Biochemist: A glutamate on the last helix of DivK, a bacterial cell cycle response regulator, sits where a nanobody meets it with both an arginine and a tyrosine. Here are the two chains.

The target, DivK: MAKILIIEDNITNMKLASFLLERYGHTVLQAMEAETGQQLAQKEKPDLILMDIQLPDRDGLTLTRMLKSDPATTSIKIIALTAFVMKGDEEKIRAAGCDGYIAKPFHHQEFMAVIEAALT

The starting nanobody: QVQLQESGGGLVQAGGSLRLSCAAAGRDFIIKIRGWFRQAPGKEREFVGTMVIARGRIYYADSVKGRFIISRDNAKNTVYLQMNSLKPEDTAVYYCAALVRFVGESSLHWYWGQGTQVTVSS

A model of the two together, with the target as the first chain:
């Protein structure tokens, strides 16, 4: 069981990701905006963050760089959620400090496999 | 640095079986997932099934669940895909895959084999 923060502004994606993670026994925290997500990451210190790259208030990769540069949050695993898995996008995701990625829309079993792998 | 080699593909009649093998080689990485994907001509690469190494948990795509079985032989650093009750729609190039973390790095990277053709005739 892990504490997982989902930073995602799409209600359908949020509900699906939360359902899958809770079904497998994880505690889920939700943020619909980058600023809320940042505050929860700092306050709650989750084991893993699912980071939507495209958020309404701030670029998710920018938030990733900030969390990874802060000693208080740098150890948190960050998996990007992305609609695009083009060669250039993957490199940007890695360069920002993400520990991996999951393509949207989610294939349920692939989604859970990657999350399990990321949690060690 | 990660090398994956598939074998065992071929031509088989509908209802038949095949067993694919994937040997992994290389150093300075930790494999987190071993698995199988497939790609039919003109289509996107499709998830078939994966084993999460740390816990041994196996995930299957709904389209193959109950027909395909993933297993491993740790001594040979090899994973297998036993494909039973094959259908023409299973025809594809099958890729073994590994999700790895390199020693000294934090990020996960997918690596792919060269692929092996499976053709299921009606």

How do they fit together?

Structural biologist: Numbering each chain sequentially, without an antibody scheme, that glutamate is the target's E116. The nanobody's CDR1, CDR2 and some framework residues lie along its helix, while CDR3 reaches the target's R94 and D99. Every structure and every effect on binding here comes from a prediction model's assessment of the interface, not from measurement.

Biochemist: The starting design is our reference, the best so far, and each candidate is built on the current reference. What does H109T do in CDR3?

Structural biologist: The nanobody's H109 rests against the target's R94 and hydrogen-bonds to it. With threonine, predicted affinity is about the same, so the reference stays. T109 only grazes the target's E90 and R94, which suggests that the histidine's bond contributes little.

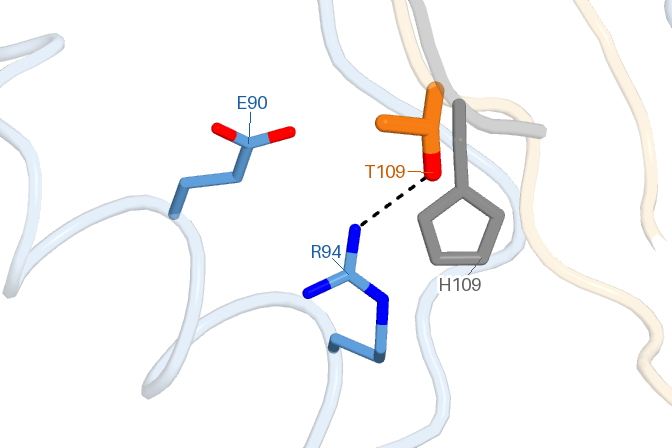
H109T near the target's E90 and R94, with the old side chain gray, the new one orange and target residues blue. These views use one predicted model apiece and draw its polar contacts as dashes; the text counts only contacts that most of the models share.

Biochemist: And K32S, in CDR1?

Structural biologist: The binder's K32 lies against the target's A117, near the end of the helix. This candidate is expected to be a far weaker binder. The model cannot place it confidently, so I can only infer that serine is too short to do the lysine's job.

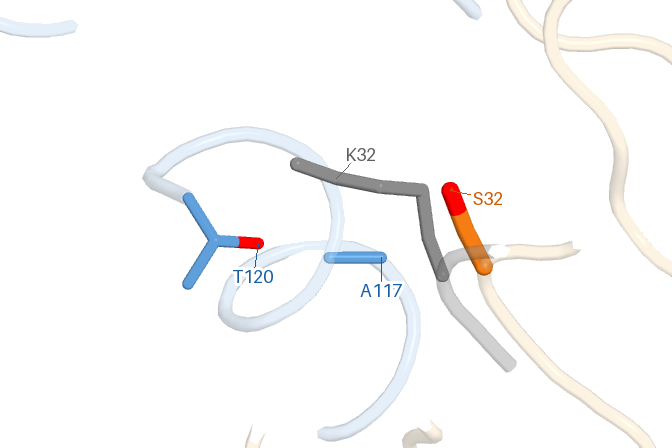
K32S with the target's A117 and T120.

Biochemist: What about L108M in CDR3?

Structural biologist: The binder's L108 touches the target's A118 and forms a backbone-to-backbone hydrogen bond with its D99. The modelled interface improves, and this becomes the reference. M108 keeps both contacts and also reaches A117. A longer, flexible nonpolar chain probably covers these small alanines better.

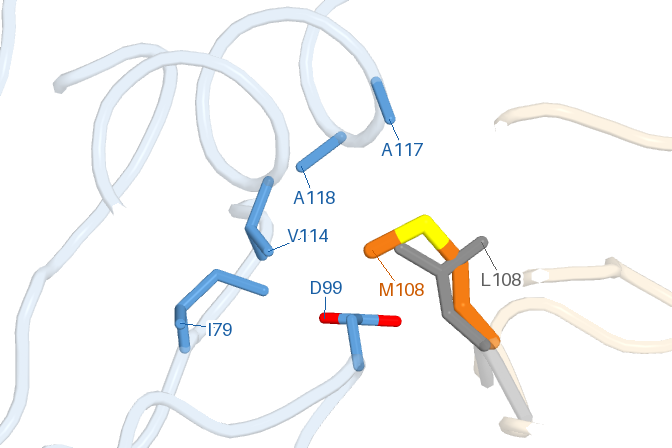
L108M among the target's I79, D99, V114, A117 and A118.

Biochemist: How does K32Y fare?

Structural biologist: In this reference, the binder's K32 touches the target's A117 and also hydrogen-bonds to the backbone of A117 and T120. Predicted affinity falls sharply with tyrosine. Again no reliable binding arrangement emerges. A rigid, neutral ring presumably cannot stand in for a flexible chain that brings positive charge to the helix end.

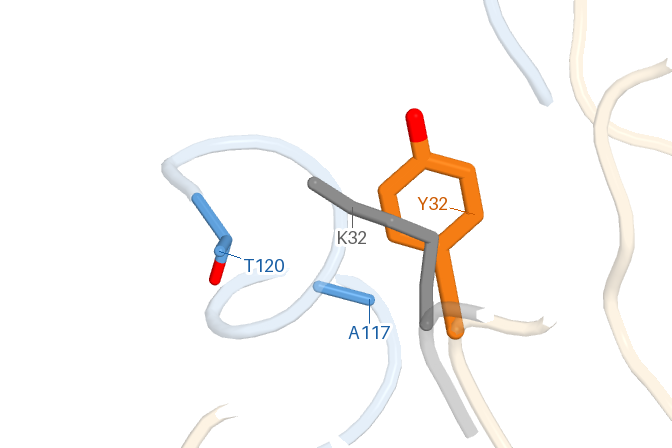
K32Y beside the target's A117 and T120.

Biochemist: And K32R, which retains the charge?

Structural biologist: It replaces the same lysine, with its bonds to the target's backbone. The candidate is predicted to bind more weakly, though the loss is smaller than with serine or tyrosine. R32 makes the same contacts, so they don't explain the drop. Perhaps its broader tip fits less comfortably. The lysine stays.

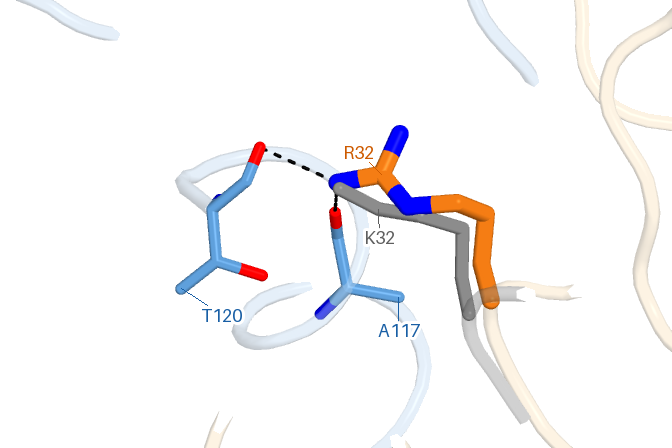
K32R next to the target's A117 and T120.

Biochemist: What happens with R55T in CDR2?

Structural biologist: The binder's R55 leans on the target's T120. Predicted affinity rises with threonine, and the replacement is carried forward. T55 contacts the target's E116 instead and hydrogen-bonds to it. A compact side chain may sit more easily beside the helix, although the bond and the size change together here.

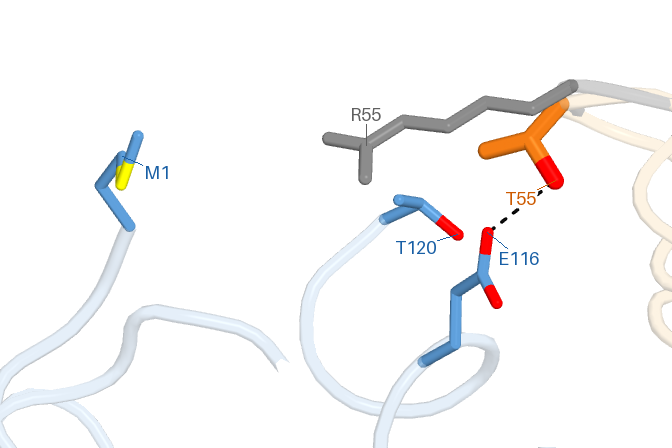
R55T with the target's M1, E116 and T120.

Biochemist: What about W110M in CDR3?

Structural biologist: The nanobody's W110 only brushes the target's Y101 and V114. The modelled interface deteriorates, so tryptophan is retained. M110 has no lasting contact with the target. Such faint contacts hardly account for the loss, and the large ring may also help shape CDR3.

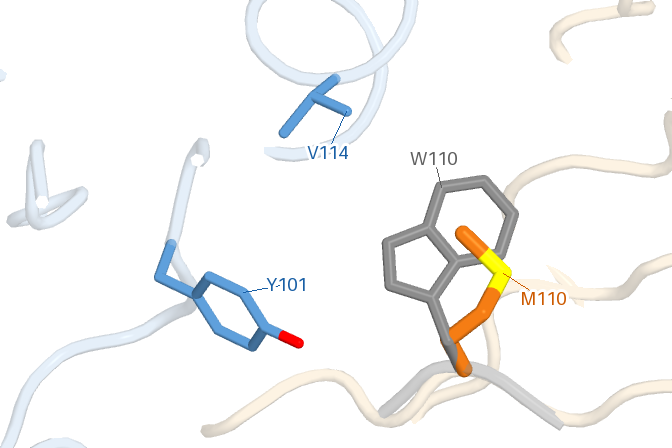
W110M near the target's Y101 and V114.

Biochemist: And Y59D, in CDR2?

Structural biologist: The binder's Y59 spreads across the target's Y24, Q109, M112 and A113, and hydrogen-bonds to E116. With aspartate, the nanobody is predicted to bind far more weakly. D59 touches only Q109, and a new backbone hydrogen bond from the binder's Y60 to that residue does not compensate. A short, charged group seems a poor cover for this partly nonpolar patch.

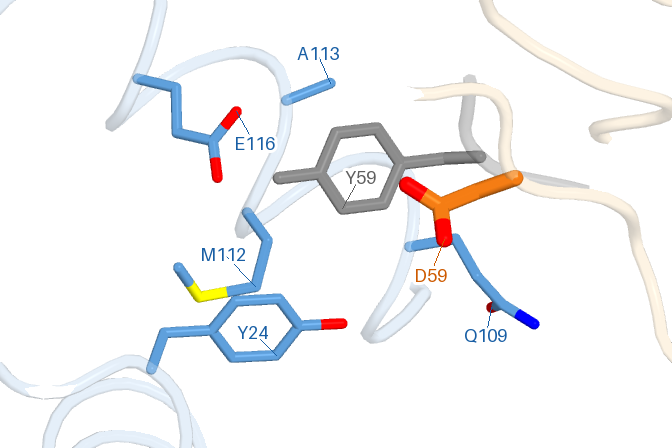
Y59D facing the target's Y24, Q109, M112, A113 and E116.

Biochemist: What does R57I do in the same loop?

Structural biologist: The binder's R57 lies along the target's E116 and forms a salt bridge with it. The isoleucine candidate is expected to be a much weaker binder. Its position on the target is uncertain, but isoleucine cannot pair with a carboxylate, and losing that pairing is the likely cause.

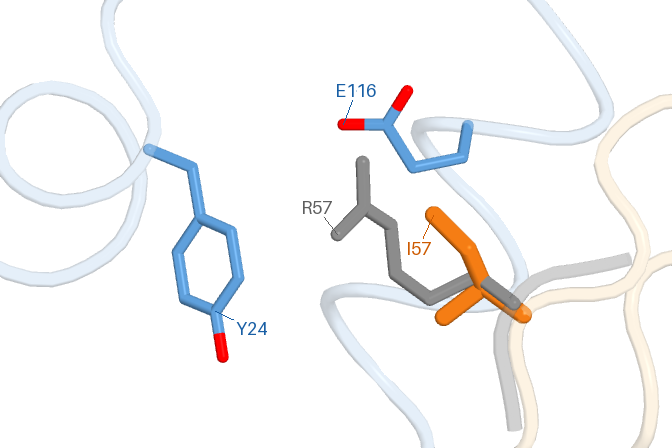
R57I with the target's Y24 and E116.

Biochemist: How about S107L in CDR3?

Structural biologist: The binder's S107 touches just the target's D99. Leucine is predicted to bind more tightly and gives us a new reference. L107 nestles against the target's R94, C98, D99 and G100, probably filling space that serine leaves empty. Its neighbours adjust too. The binder's S106 now hydrogen-bonds to the backbone of the target's C98, and H109 trades its packing against R94 for a hydrogen bond to E90.

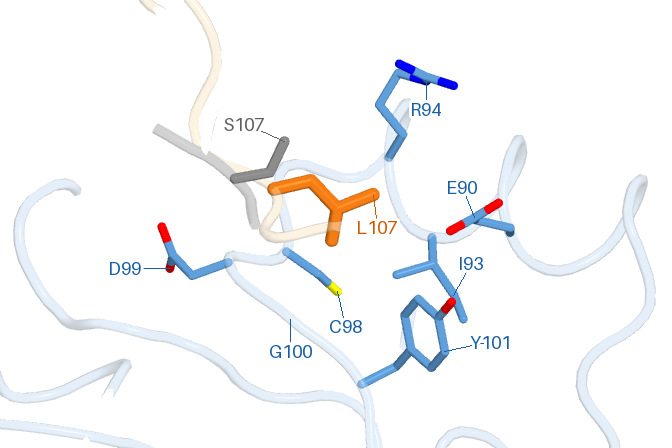
S107L amid the target's E90, I93, R94, C98, D99, G100 and Y101.

Biochemist: And S106H, next door?

Structural biologist: The binder's S106 has that hydrogen bond to the target's C98 backbone. The modelled interface is essentially as good as before, and the reference stands. H106 merely skims the target's G97, C98 and D99, so the serine's bond appears dispensable.

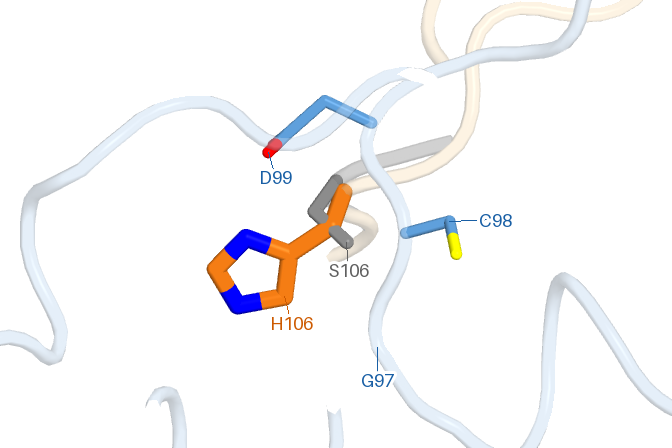
S106H beside the target's G97, C98 and D99.

Biochemist: What comes of R57D?

Structural biologist: In this reference the binder's R57 touches the target's Y24 as well as bridging to E116. Predicted affinity falls steeply. D57 puts a negative charge near E116, likely turning attraction into repulsion. The binder's T55 also loses its hold on E116 and F47 leaves the target's H107, although K32 gains a hydrogen bond to T120.

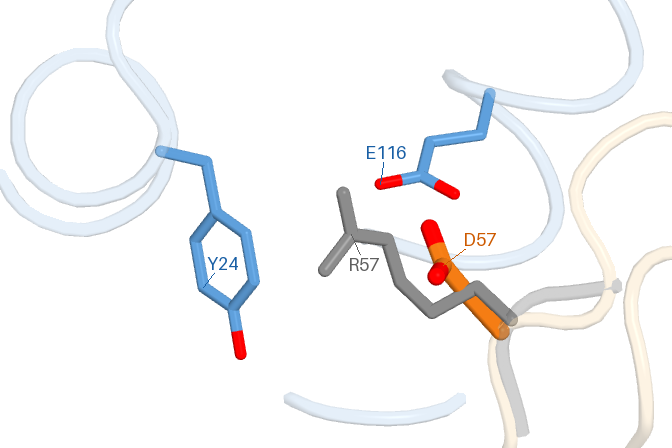
R57D near the target's Y24 and E116.

Biochemist: And T55I?

Structural biologist: The binder's T55 touches the target's E116 and hydrogen-bonds to it. Predicted affinity hardly moves, so threonine remains. I55 keeps the contact without the bond, while the binder's V52 shifts from E116 to A117, its L99 meets the target's V114 and K32 bonds to T120. Those gains may offset the loss, or a compact, branched shape may matter more here than the hydroxyl.

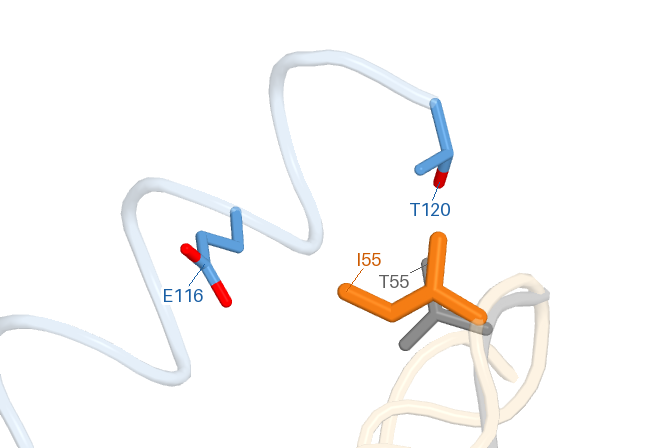
T55I with the target's E116 and T120.

Biochemist: How does Y59Q compare?

Structural biologist: The binder's Y59 still covers the target's patch from Y24 to A113 and bonds to E116. This candidate is expected to be a weaker binder. Q59 hydrogen-bonds to Y24 and touches Q109, but lets go of M112, A113 and E116. The binder's F47 and L107 also lose the target's H107 and D99, respectively. A polar bond apparently cannot make up for the ring's broad surface.

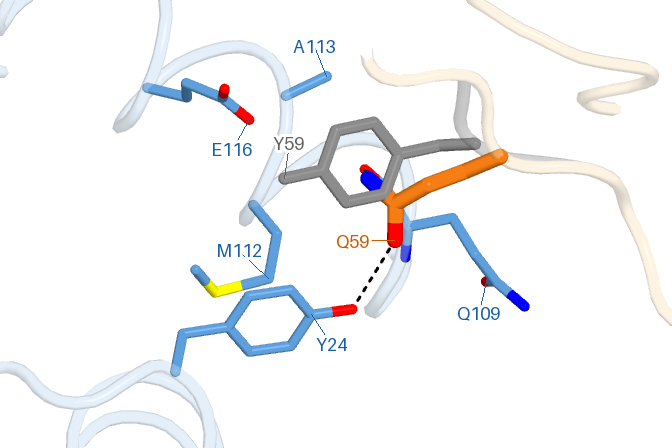
Y59Q facing the target's Y24, Q109, M112, A113 and E116.

Biochemist: What about R57E, with a longer acid than aspartate?

Structural biologist: It replaces the arginine that meets the target's Y24 and pairs with E116. The modelled interface deteriorates severely. E57 again sets like charges side by side, while the binder's V52 loses its contact with E116 and T55 its hydrogen bond. Since neutral isoleucine also fares badly, the missing salt bridge probably matters as well as the repulsion.

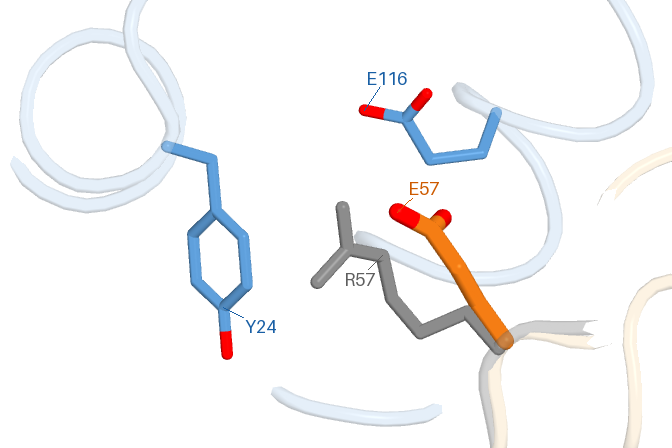
R57E beside the target's Y24 and E116.

Biochemist: And S106T?

Structural biologist: The binder's S106 bonds to the backbone of the target's C98. The candidate is predicted to bind about as tightly as the reference, which is kept. T106 makes the same bond, and its extra methyl group seems to add nothing.

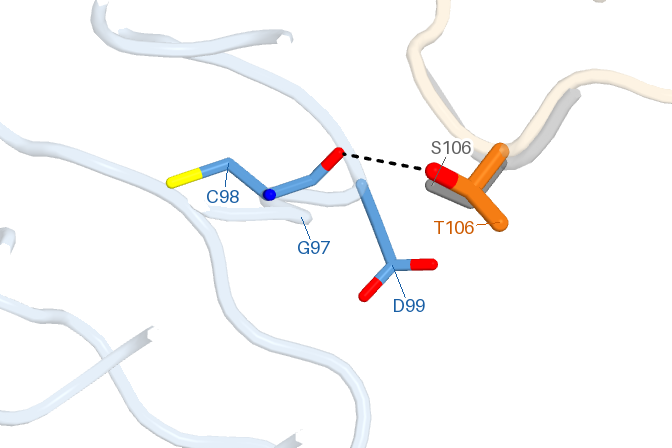
S106T with the target's G97, C98 and D99.

Biochemist: What does Y59W give?

Structural biologist: It replaces the ring spanning the target's Y24, Q109, M112 and A113, with its bond to E116. Predicted affinity holds level, and tyrosine stays. W59 reproduces all those contacts, while the binder's V52 gains the target's A117 and D62 bonds to Q109. Either aromatic residue appears to serve, each offering a flat face and a hydrogen-bond donor.

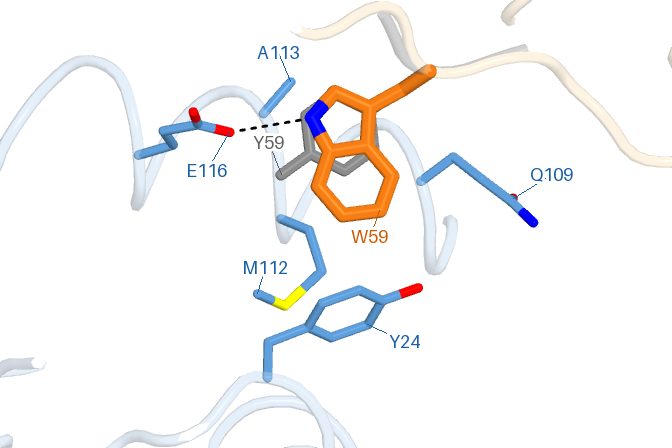
Y59W against the target's Y24, Q109, M112, A113 and E116.

Biochemist: What about S106R together with H109T?

Structural biologist: The binder's S106 bonds to the target's C98 backbone, and its H109 touches and hydrogen-bonds to E90. With both replacements the nanobody is predicted to bind more tightly, and it becomes the reference. R106 reaches the target's K68 and G97 and hydrogen-bonds to the side chain and backbone of T74, despite the like charge on K68. T109 only lightly meets E90, R94 and Y101. The arginine's reach is a plausible reason, since H109T alone is neutral in the starting design. But S106R never appears alone, so the gain belongs to the pair.

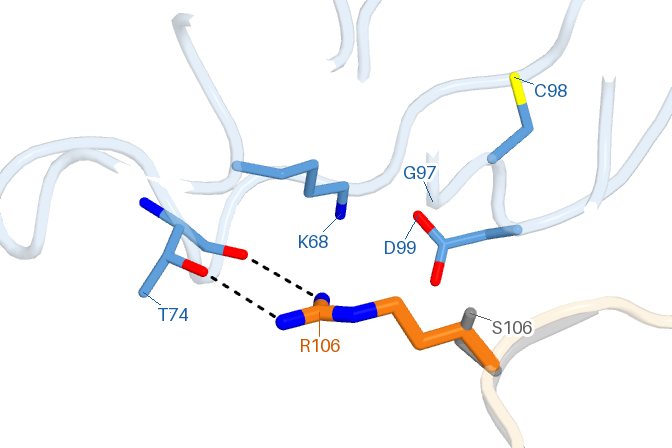
S106R with the target's K68, T74, G97, C98 and D99.

Biochemist: Which design is best overall?

Structural biologist: That one, carrying R55T, S106R, S107L, L108M and H109T. It is expected to be a far stronger binder than the start, and its interface is confidently predicted.

Its sequence: QVQLQESGGGLVQAGGSLRLSCAAAGRDFIIKIRGWFRQAPGKEREFVGTMVIATGRIYYADSVKGRFIISRDNAKNTVYLQMNSLKPEDTAVYYCAALVRFVGERLMTWYWGQGTQVTVSS

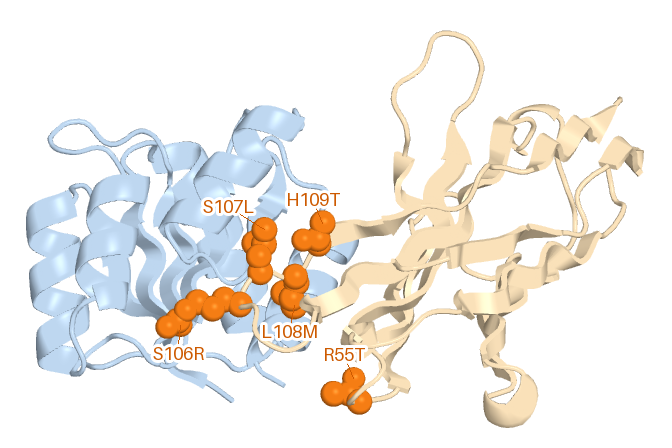
The whole final complex, with the target pale blue, the binder pale orange and side chains that differ from the start as orange spheres.

Biochemist: So what does this target want from a binder?

Structural biologist: Along the target's last helix, the predictions favor arginine at binder position 57 to pair with E116, tyrosine or tryptophan at 59 to cover Y24, Q109, M112 and A113, and lysine at 32 for the helix end. Position 55 suits a compact threonine or isoleucine. The binder's I33, F37, F47 and V52 also line this helix, though no candidate varies them.

In CDR3, they favor leucine at 107 against the target's R94, C98 and G100, and methionine at 108 over A117 and A118, with its backbone bonded to D99. Tryptophan is preferred to methionine at 110. Positions 106 and 109 are more tolerant, with arginine and threonine favored as a pair.

The predictions argue against an acid or isoleucine at 57, aspartate or glutamine in place of the ring at 59, and replacing K32, even with arginine.